Side chains at the interface of a nanobody and a DUF488 protein

The target is a DUF488 domain-containing protein from unclassified Candidatus Rokubacteria, and the sequence may be just one domain of it. The site spans helix, strand and loop.

Target: MIRTKRIYEPGQIQDGNRVLVMRLWPRGIRKETVDLWLRDLGADPANIKAWKAGRLEWPEMRRRYLAGLRRPEAQASLAKLRALARLGRVTLLCSCEDETRCHRGLLKQALNRAPRRTQKHAGGTDP

Starting nanobody: QVQLVESGGGLVQPGRSLRLSCAASGYNVLFRKHAWYRQAPGKQRELVASINPLGETDYADSVKGRFTISRDNGKNTVYLQMNSLKPEDTAVYYCNVRSGDYWGQGTQVTVSS

The two are predicted to dock like this:
């Protein structure tokens, strides 16, 4: 089960595996507060800055974040996170206040989908 | 309920080795970040080694190259292999899962000629 929480909210044992998904370590947070730091799943800081400054709208911020997940290093981190999520609860952490306007929410949605396999391509439907 | 039980401490001569064990119950050791801390008499508790759920490790400078943290998933146990022990390594060693949440009772390591 994949959950999300803001990094500045108190940690609880029920959070399970606590995974920070930020490119930069948040100020005022001790390293022992998280179980893993997967920085390749963080949003690009330049895009965050532009969005907060009003120079980037949320649909474009979302599109850029999701496109960035296709990079090999992000895919490797995503695979690790899927493997951990099969073993138990994972809580994704970042500093944003609003999950619905934040990459941790997008990541939660992506993790709840089964990976697309080429089963329809491998199933003998040659064009 | 999470429980941690350390064992493997003792009195040894300088240059010898010990392996500490931390048997965990109530959770899977693969799931959580673990650390070994130590506290010498009259000193503050200090981080010695840590291992995260991906198996990545970190060590205090004073023990790098001599100590190794590891896990045995079948036994749900975290280990600290301590080689080339020095009198300065004398301390009570504590196993910890996630900072401040759960601690073992500690195991004494004494390195003395």
């Amino acid at each position: 089960m994949i959950r999300t929480k803001r990094i500045y909210e108190p940690g609880q044992i029920q959070d399970g595996n606590r995974v920070l998904v930020m490119r930069l370590w948040p100020r005022g947070i001790r390293k022992e507060t998280v179980d893993l730091w997967l920085r390749d799943l963080g949003a690009d800081p330049a895009n965050i800055k532009a969005w907060k400054a009003g120079r980037l709208e949320w649909p474009e911020m979302r599109r850029r974040y999701l496109a960035g997940l296709r990079r090999p290093e992000a895919q490797a981190s995503l695979a690790k996170l899927r493997a951990l999520a099969r073993l138990g609860r994972v809580t994704l952490l970042c500093s944003c206040e609003d999950e619905t306007r934040c990459h941790r929410g997008l990541l939660k949605q992506a993790l709840n989908r089964a990976p697309r396999r080429t089963q329809k391509h491998a199933g003998g439907t040659d064009p | 309920q999470v429980q941690l039980v350390e064992s493997g401490g003792g009195l040894v001569q300088p240059g010898r080795s010990l392996r500490l064990s931390c048997a965990a119950s109530g959770y899977n050791v693969l799931f959580r970040k673990h650390a070994w801390y130590r506290q010498a008499p009259g000193k503050q508790r200090e981080l010695v080694a840590s291992i995260n759920p991906l198996g990545e490790t970190d060590y205090a400078d004073s023990v790098k190259g001599r100590f190794t943290i590891s896990r045995d998933n079948g036994k749900n146990t975290v280990y600290l292999q301590m080689n080339s022990l020095k009198p300065e390594d004398t301390a009570v060693y504590y196993c910890n899962v996630r900072s401040g949440d759960y601690w073992g009772q500690g195991t004494q390591v004494t390195v003395s000629s």

Numbering is sequential along each chain, with no antibody scheme. The site includes the target's helical Ile13, Glu32, Lys80, Leu84 and Leu87, strand residue Asn17, and loop residues Gly16, Asp35, Leu36 and Gly88. All structures and changes in binding here are computed, not measured. Each step edits the working design, the best nanobody so far.

We begin with p.Leu54Tyr and p.Tyr102Ile. In CDR2, Leu54 rests against the target's Leu36, Lys80 and Leu84, while Tyr102 in CDR3 meets its Ile13. The binder with both edits is predicted to underperform the working design. No reliable pose emerges, so neither edit can be singled out, and both are dropped.

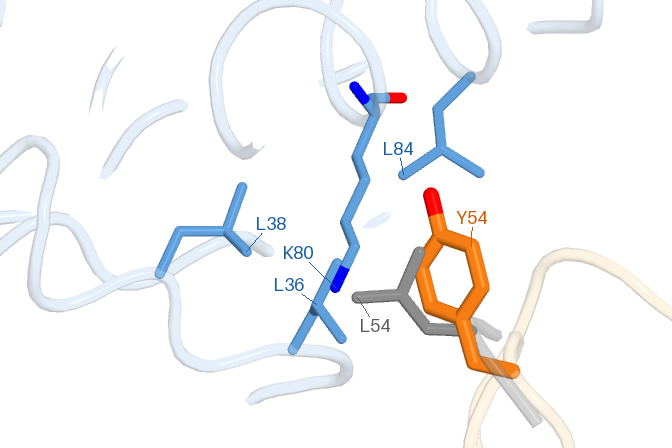
The p.Leu54Tyr edit near target Leu36, Lys80 and Leu84, with the old side chain gray, the new one orange and target residues blue. Each close-up shows one of several predicted models, with close polar atoms joined by dashes; the discussion ignores those that don't recur across predictions.

Next come p.Pro53Met and p.Ser99Arg. Pro53 in CDR2 contacts the target's Asn17, Asp35 and Leu36, and Ser99 in CDR3 grazes its Glu32. In this variant, predicted recognition is poorer than in the working design. The pose is again uncertain, leaving no contacts to explain the loss.

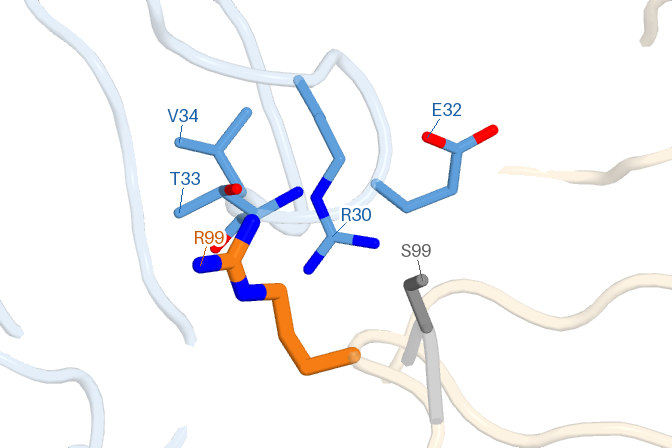
The p.Ser99Arg edit, overlaid on the earlier pose, near target Arg30 and Glu32.

Now take p.Phe31Leu in CDR1. Phe31 lies against the target's Leu87 and Gly88, and its backbone hydrogen-bonds to Asn17. The edit is worth a look, because it greatly improves predicted binding. Leu31 loses that bond but packs against Asn17, Leu84, Leu87 and Gly88, while the binder's Leu30 reaches Leu87 and its Pro53 reaches Leu84. A smaller, branched side chain probably lets the loops settle closer to this hydrophobic helix surface. The edit is carried forward.

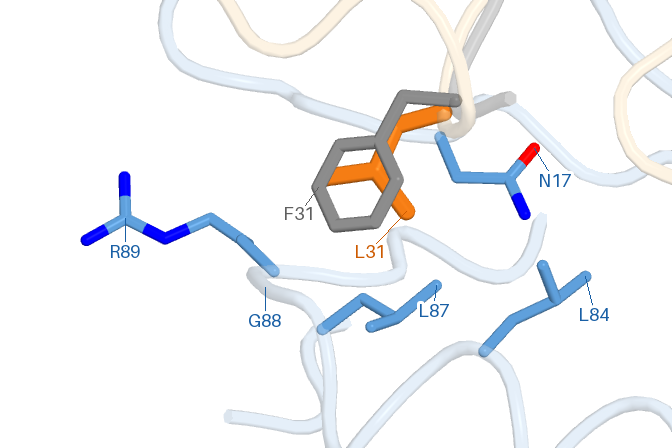
The p.Phe31Leu edit among target Asn17, Leu84, Leu87 and Gly88.

Its CDR1 neighbor receives p.Arg32Asn. Arg32 forms a salt bridge with the target's Asp35 and hydrogen-bonds to the backbone of Ile13 and Gly16, packing against all three. Predicted affinity is far lower than the working design's. Asn32 only brushes Ile13 and Gly16, the pose shifts, and the binder's Leu30 and Leu31 leave target Leu87. A short, neutral amide seems unable to replace the charged anchor.

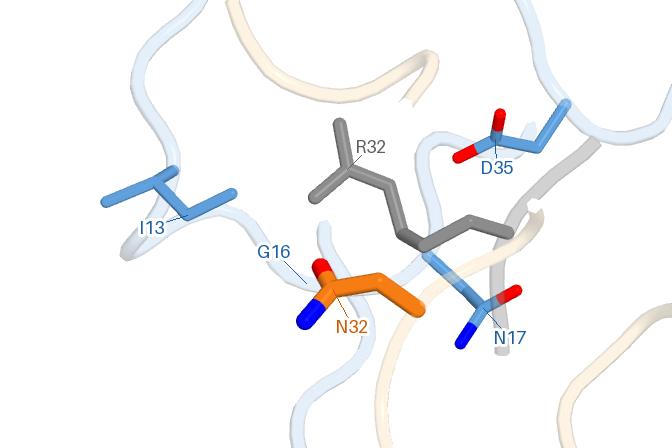
The p.Arg32Asn edit near target Ile13, Gly16 and Asp35.

The next step pairs p.Leu30Val with p.Arg98Gln. Leu30 in CDR1 touches the target's Leu87. Arg98 in CDR3 forms a salt bridge with target Glu32 but also sits near target Arg30. The binder with this pair is predicted to outbind the working design. Val30 keeps the Leu87 contact, and Gln98 still lies against Glu32. Relief of repulsion from Arg30 may outweigh the lost salt bridge, though the edits cannot be credited separately. Both are kept.

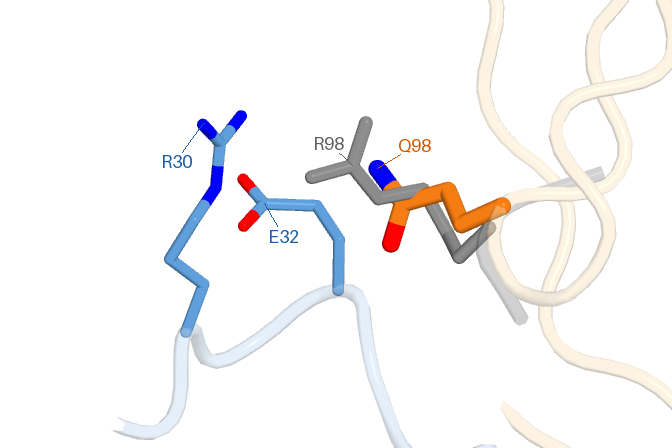
The p.Arg98Gln edit beside target Arg30 and Glu32.

Consider p.Pro53Tyr, where the proline now contacts the target's Asp35, Leu36 and Leu84. In this variant, modelled recognition is much poorer than in the working design. Tyr53 keeps Leu36 and Leu84 but not Asp35. CDR1 gains hydrogen bonds yet loses packing against target Asn17, Asp35 and Leu87, which suggests that the bulky ring unseats the neighboring loop.

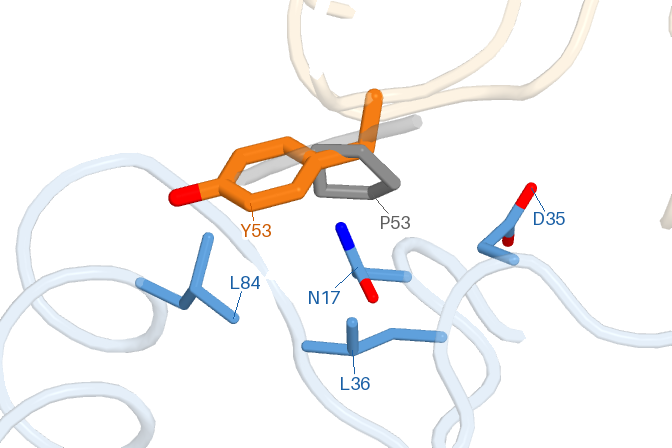
The p.Pro53Tyr edit near target Asp35, Leu36 and Leu84.

Two CDR1 edits follow, p.Tyr27Lys and p.Leu31Met. Tyr27 touches the target's Ile13, and Leu31 its Asn17, Leu84, Leu87 and Gly88. The pair deserves attention because it severely impairs predicted binding. Lys27 finds no stable partner, Met31 retains only Leu87, and the binder's Val30 loses that same residue. Thinner packing at both spots is a plausible cause, despite new contacts elsewhere.

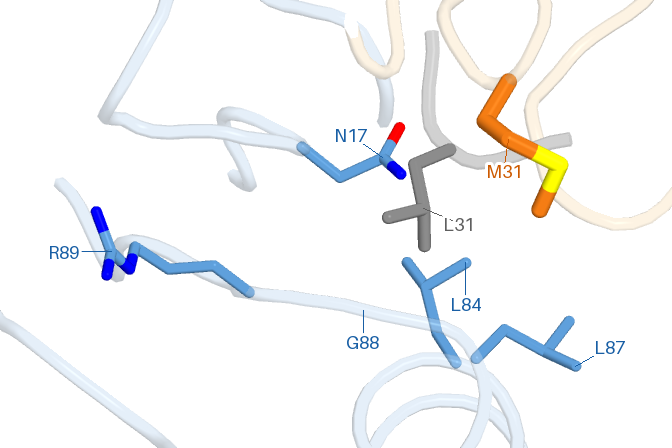
The p.Leu31Met edit near target Asn17, Leu84, Leu87 and Gly88.

We then combine p.Val30Ile and p.Arg32His. Val30 touches the target's Leu87, and Arg32 holds its Ile13, Gly16 and Asp35. Against the working design, expected affinity is lower. Ile30 still meets Leu87. His32 keeps the packing and the Gly16 hydrogen bond, but loses the Ile13 bond and the salt bridge. Histidine's mostly neutral ring may be responsible, although the step does not isolate it.

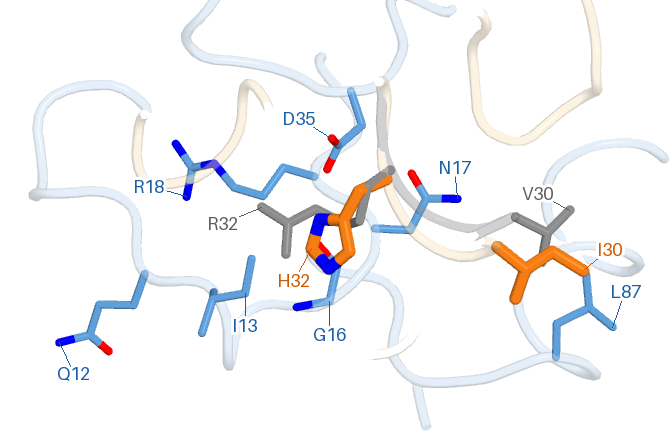
The p.Arg32His and p.Val30Ile edits near target Ile13, Gly16, Asp35 and Leu87.

In CDR2, p.Asn52His replaces a residue that just skims the target's Asp35 and Leu36. The edited binder is predicted to fall far short of the working design. His52 packs against Leu36, while the binder's Arg32 loses its packing on Ile13. The ring may be too large here, but these modest changes hardly explain so large a loss.

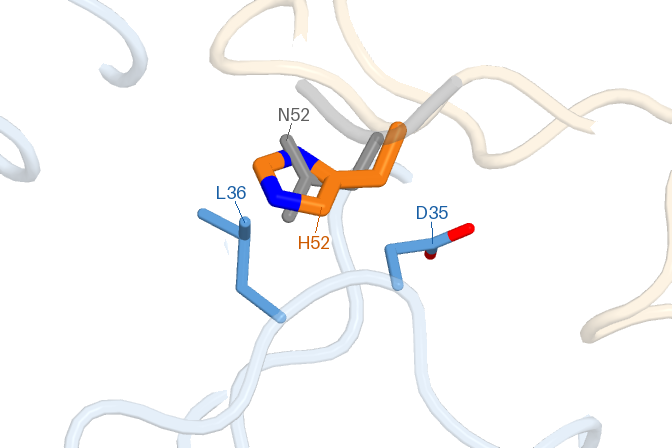
The p.Asn52His edit beside target Asp35 and Leu36.

With p.Gln98His, we alter the CDR3 residue lying against the target's Glu32. Predicted recognition is poorer than in the working design. His98 touches the same glutamate, so the contacts offer no explanation.

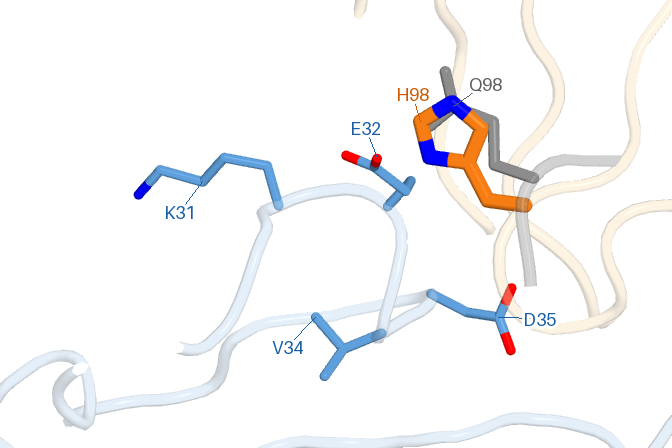
The p.Gln98His edit near target Glu32, Val34 and Asp35.

The edit p.Arg32Pro removes the arginine bonded to the target's Ile13, Gly16 and Asp35. It is instructive because it impairs computed binding. Pro32 makes only glancing contact with those three. Proline has neither a charge nor a hydrogen-bond donor, and new packing by the binder's Leu31, Pro53 and Leu54 apparently cannot compensate.

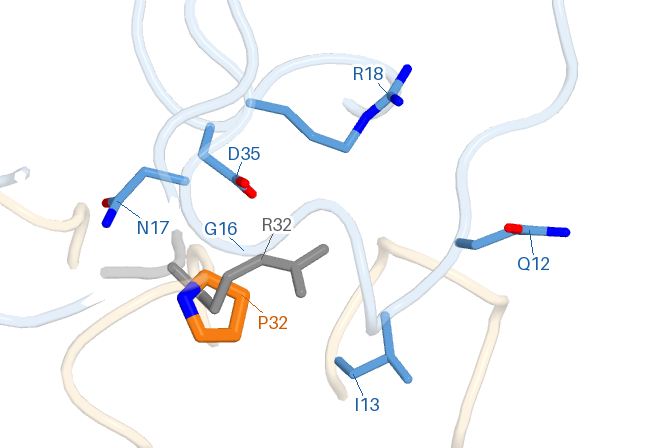
The p.Arg32Pro edit near target Ile13, Gly16 and Asp35.

Next, p.Arg32Ala trades the same arginine, with its salt bridge and hydrogen bonds, for a methyl side chain. Predicted affinity is far below the working design's. No trustworthy pose results, which is consistent with this position helping to anchor the binder.

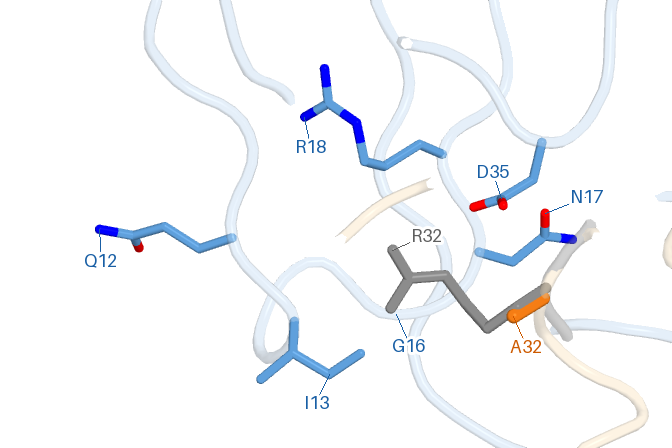
The p.Arg32Ala edit near target Ile13, Gly16 and Asp35.

Back in CDR2, p.Leu54Lys changes the leucine that rests on the target's Leu36 and Lys80. This binder is expected to underperform the working design by a wide margin. Its placement is uncertain, but a positive charge would plausibly sit badly between a hydrophobic leucine and another lysine.

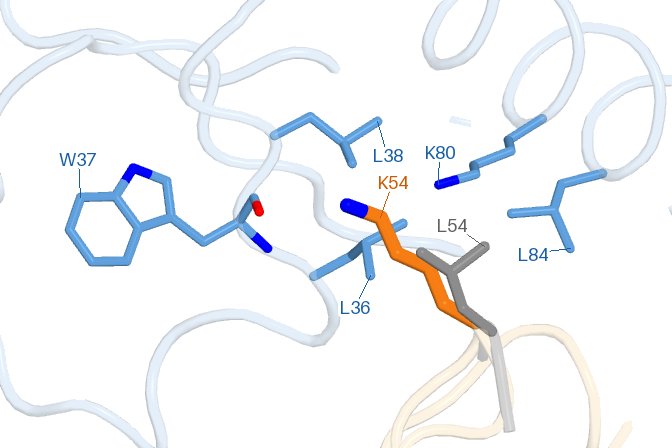
The p.Leu54Lys edit, overlaid on the earlier pose, near target Leu36, Lys80 and Leu84.

Now p.Asn52Trp replaces the asparagine lightly touching the target's Asp35 and Leu36. Modelled recognition is much poorer than in the working design. For all its size, Trp52 merely grazes Asp35, and the binder's Pro53 loses target Leu84 as its Leu54 picks it up. Together with the histidine result, this suggests that rings fit poorly here.

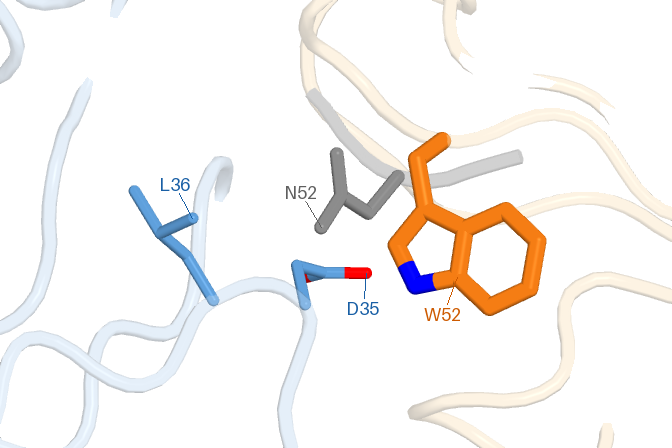
The p.Asn52Trp edit beside target Asp35 and Leu36.

Then comes p.Arg32Lys, again at the residue holding the target's Ile13, Gly16 and Asp35. It merits a look because it improves predicted binding. Lys32 keeps the Asp35 salt bridge and the Gly16 hydrogen bond but lets go of Ile13. Reach and positive charge thus appear to be what matters, though the contacts do not show why lysine beats arginine. The edit joins the working design.

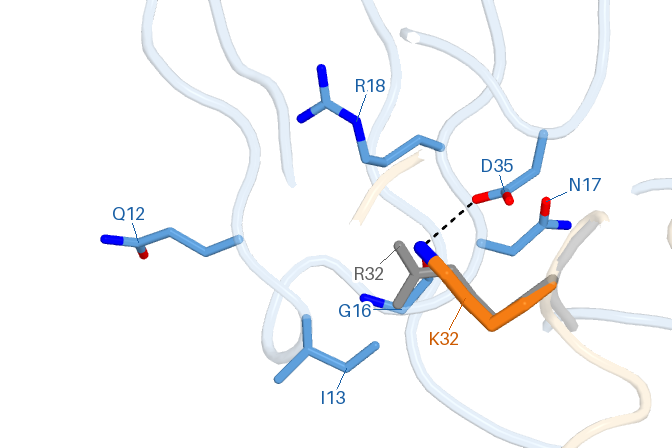
The p.Arg32Lys edit near target Ile13, Gly16 and Asp35.

Take p.Leu31Val with p.Tyr102Leu. Leu31 now contacts the target's Asn17, Leu87 and Gly88, and Tyr102 its Ile13. Computed affinity is lower than the working design's. Val31 keeps Asn17 and Gly88 but misses Leu87, and Leu102 has no lasting contact. Either shorter side chain could be costing hydrophobic packing.

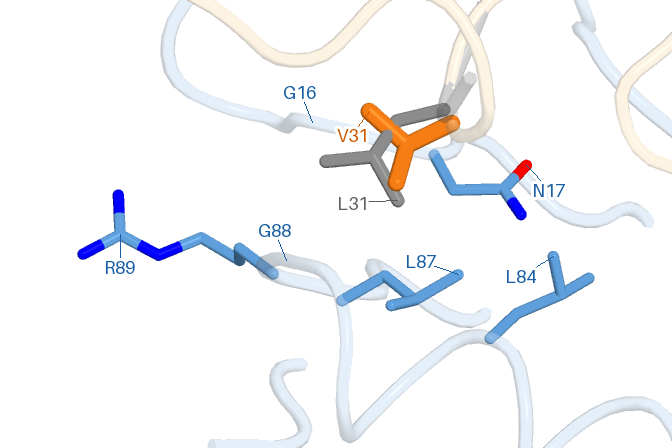
The p.Leu31Val edit near target Asn17, Leu87 and Gly88.

Another step joins p.Pro53Ala and p.Tyr102Arg. Pro53 lies against the target's Asp35 and Leu84, and Tyr102 against its Ile13. The binder with both is predicted to underperform the working design. Ala53 only brushes Asn17 and Leu84, and Arg102 finds no steady partner. Lost packing at either position may be the cause, and both edits are dropped.

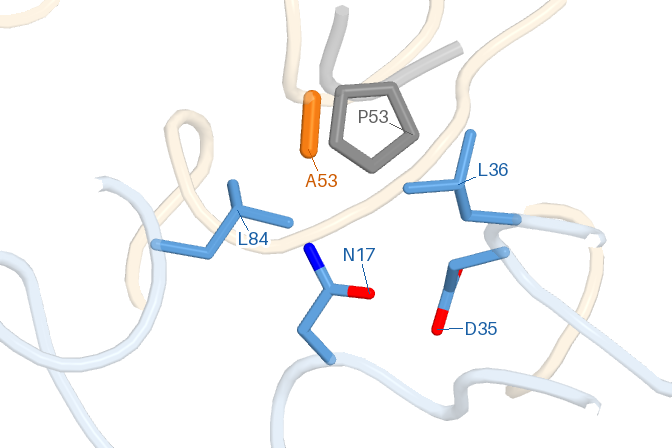
The p.Pro53Ala edit near target Asn17, Asp35 and Leu84.

The best design overall carries p.Leu30Val, p.Phe31Leu, p.Arg32Lys and p.Arg98Gln. It is predicted to bind far better than the starting nanobody, and its interface is modelled with confidence.

Final nanobody: QVQLVESGGGLVQPGRSLRLSCAASGYNVVLKKHAWYRQAPGKQRELVASINPLGETDYADSVKGRFTISRDNGKNTVYLQMNSLKPEDTAVYYCNVQSGDYWGQGTQVTVSS

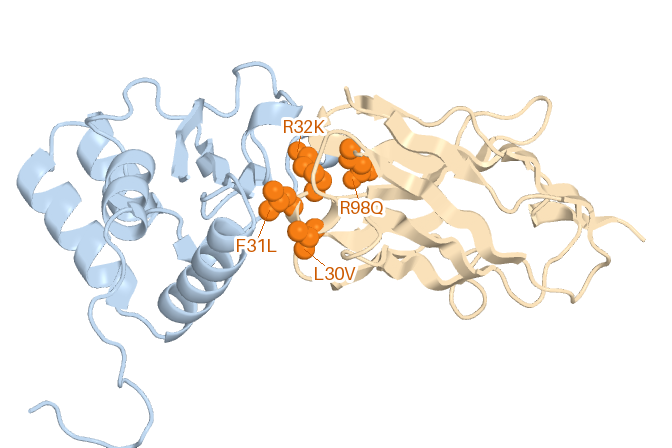
The final complex, with the target pale blue, the binder pale orange and side chains that differ from the start as orange spheres.

What does this target want? The predictions favor a long, positive side chain at binder position 32, preferably lysine, bridging target Asp35 and the Gly16 backbone. The binder's Lys33 and Ser99 also hydrogen-bond to Asp35. Against target Leu87, they favor compact aliphatic residues, with leucine at binder position 31 beside valine at 30. In CDR2 they favor keeping Asn52, Pro53 and Leu54 along target Leu36, Lys80 and Leu84. Neutral Gln98 suits the spot beside target Glu32, and Tyr27 and Tyr102 cover target Ile13, although those tyrosines and the move from Arg98 are tested only in paired edits.

The predictions argue against short or uncharged residues at binder position 32, aromatic rings at 31, 52 and 53, lysine at 54 and histidine at 98.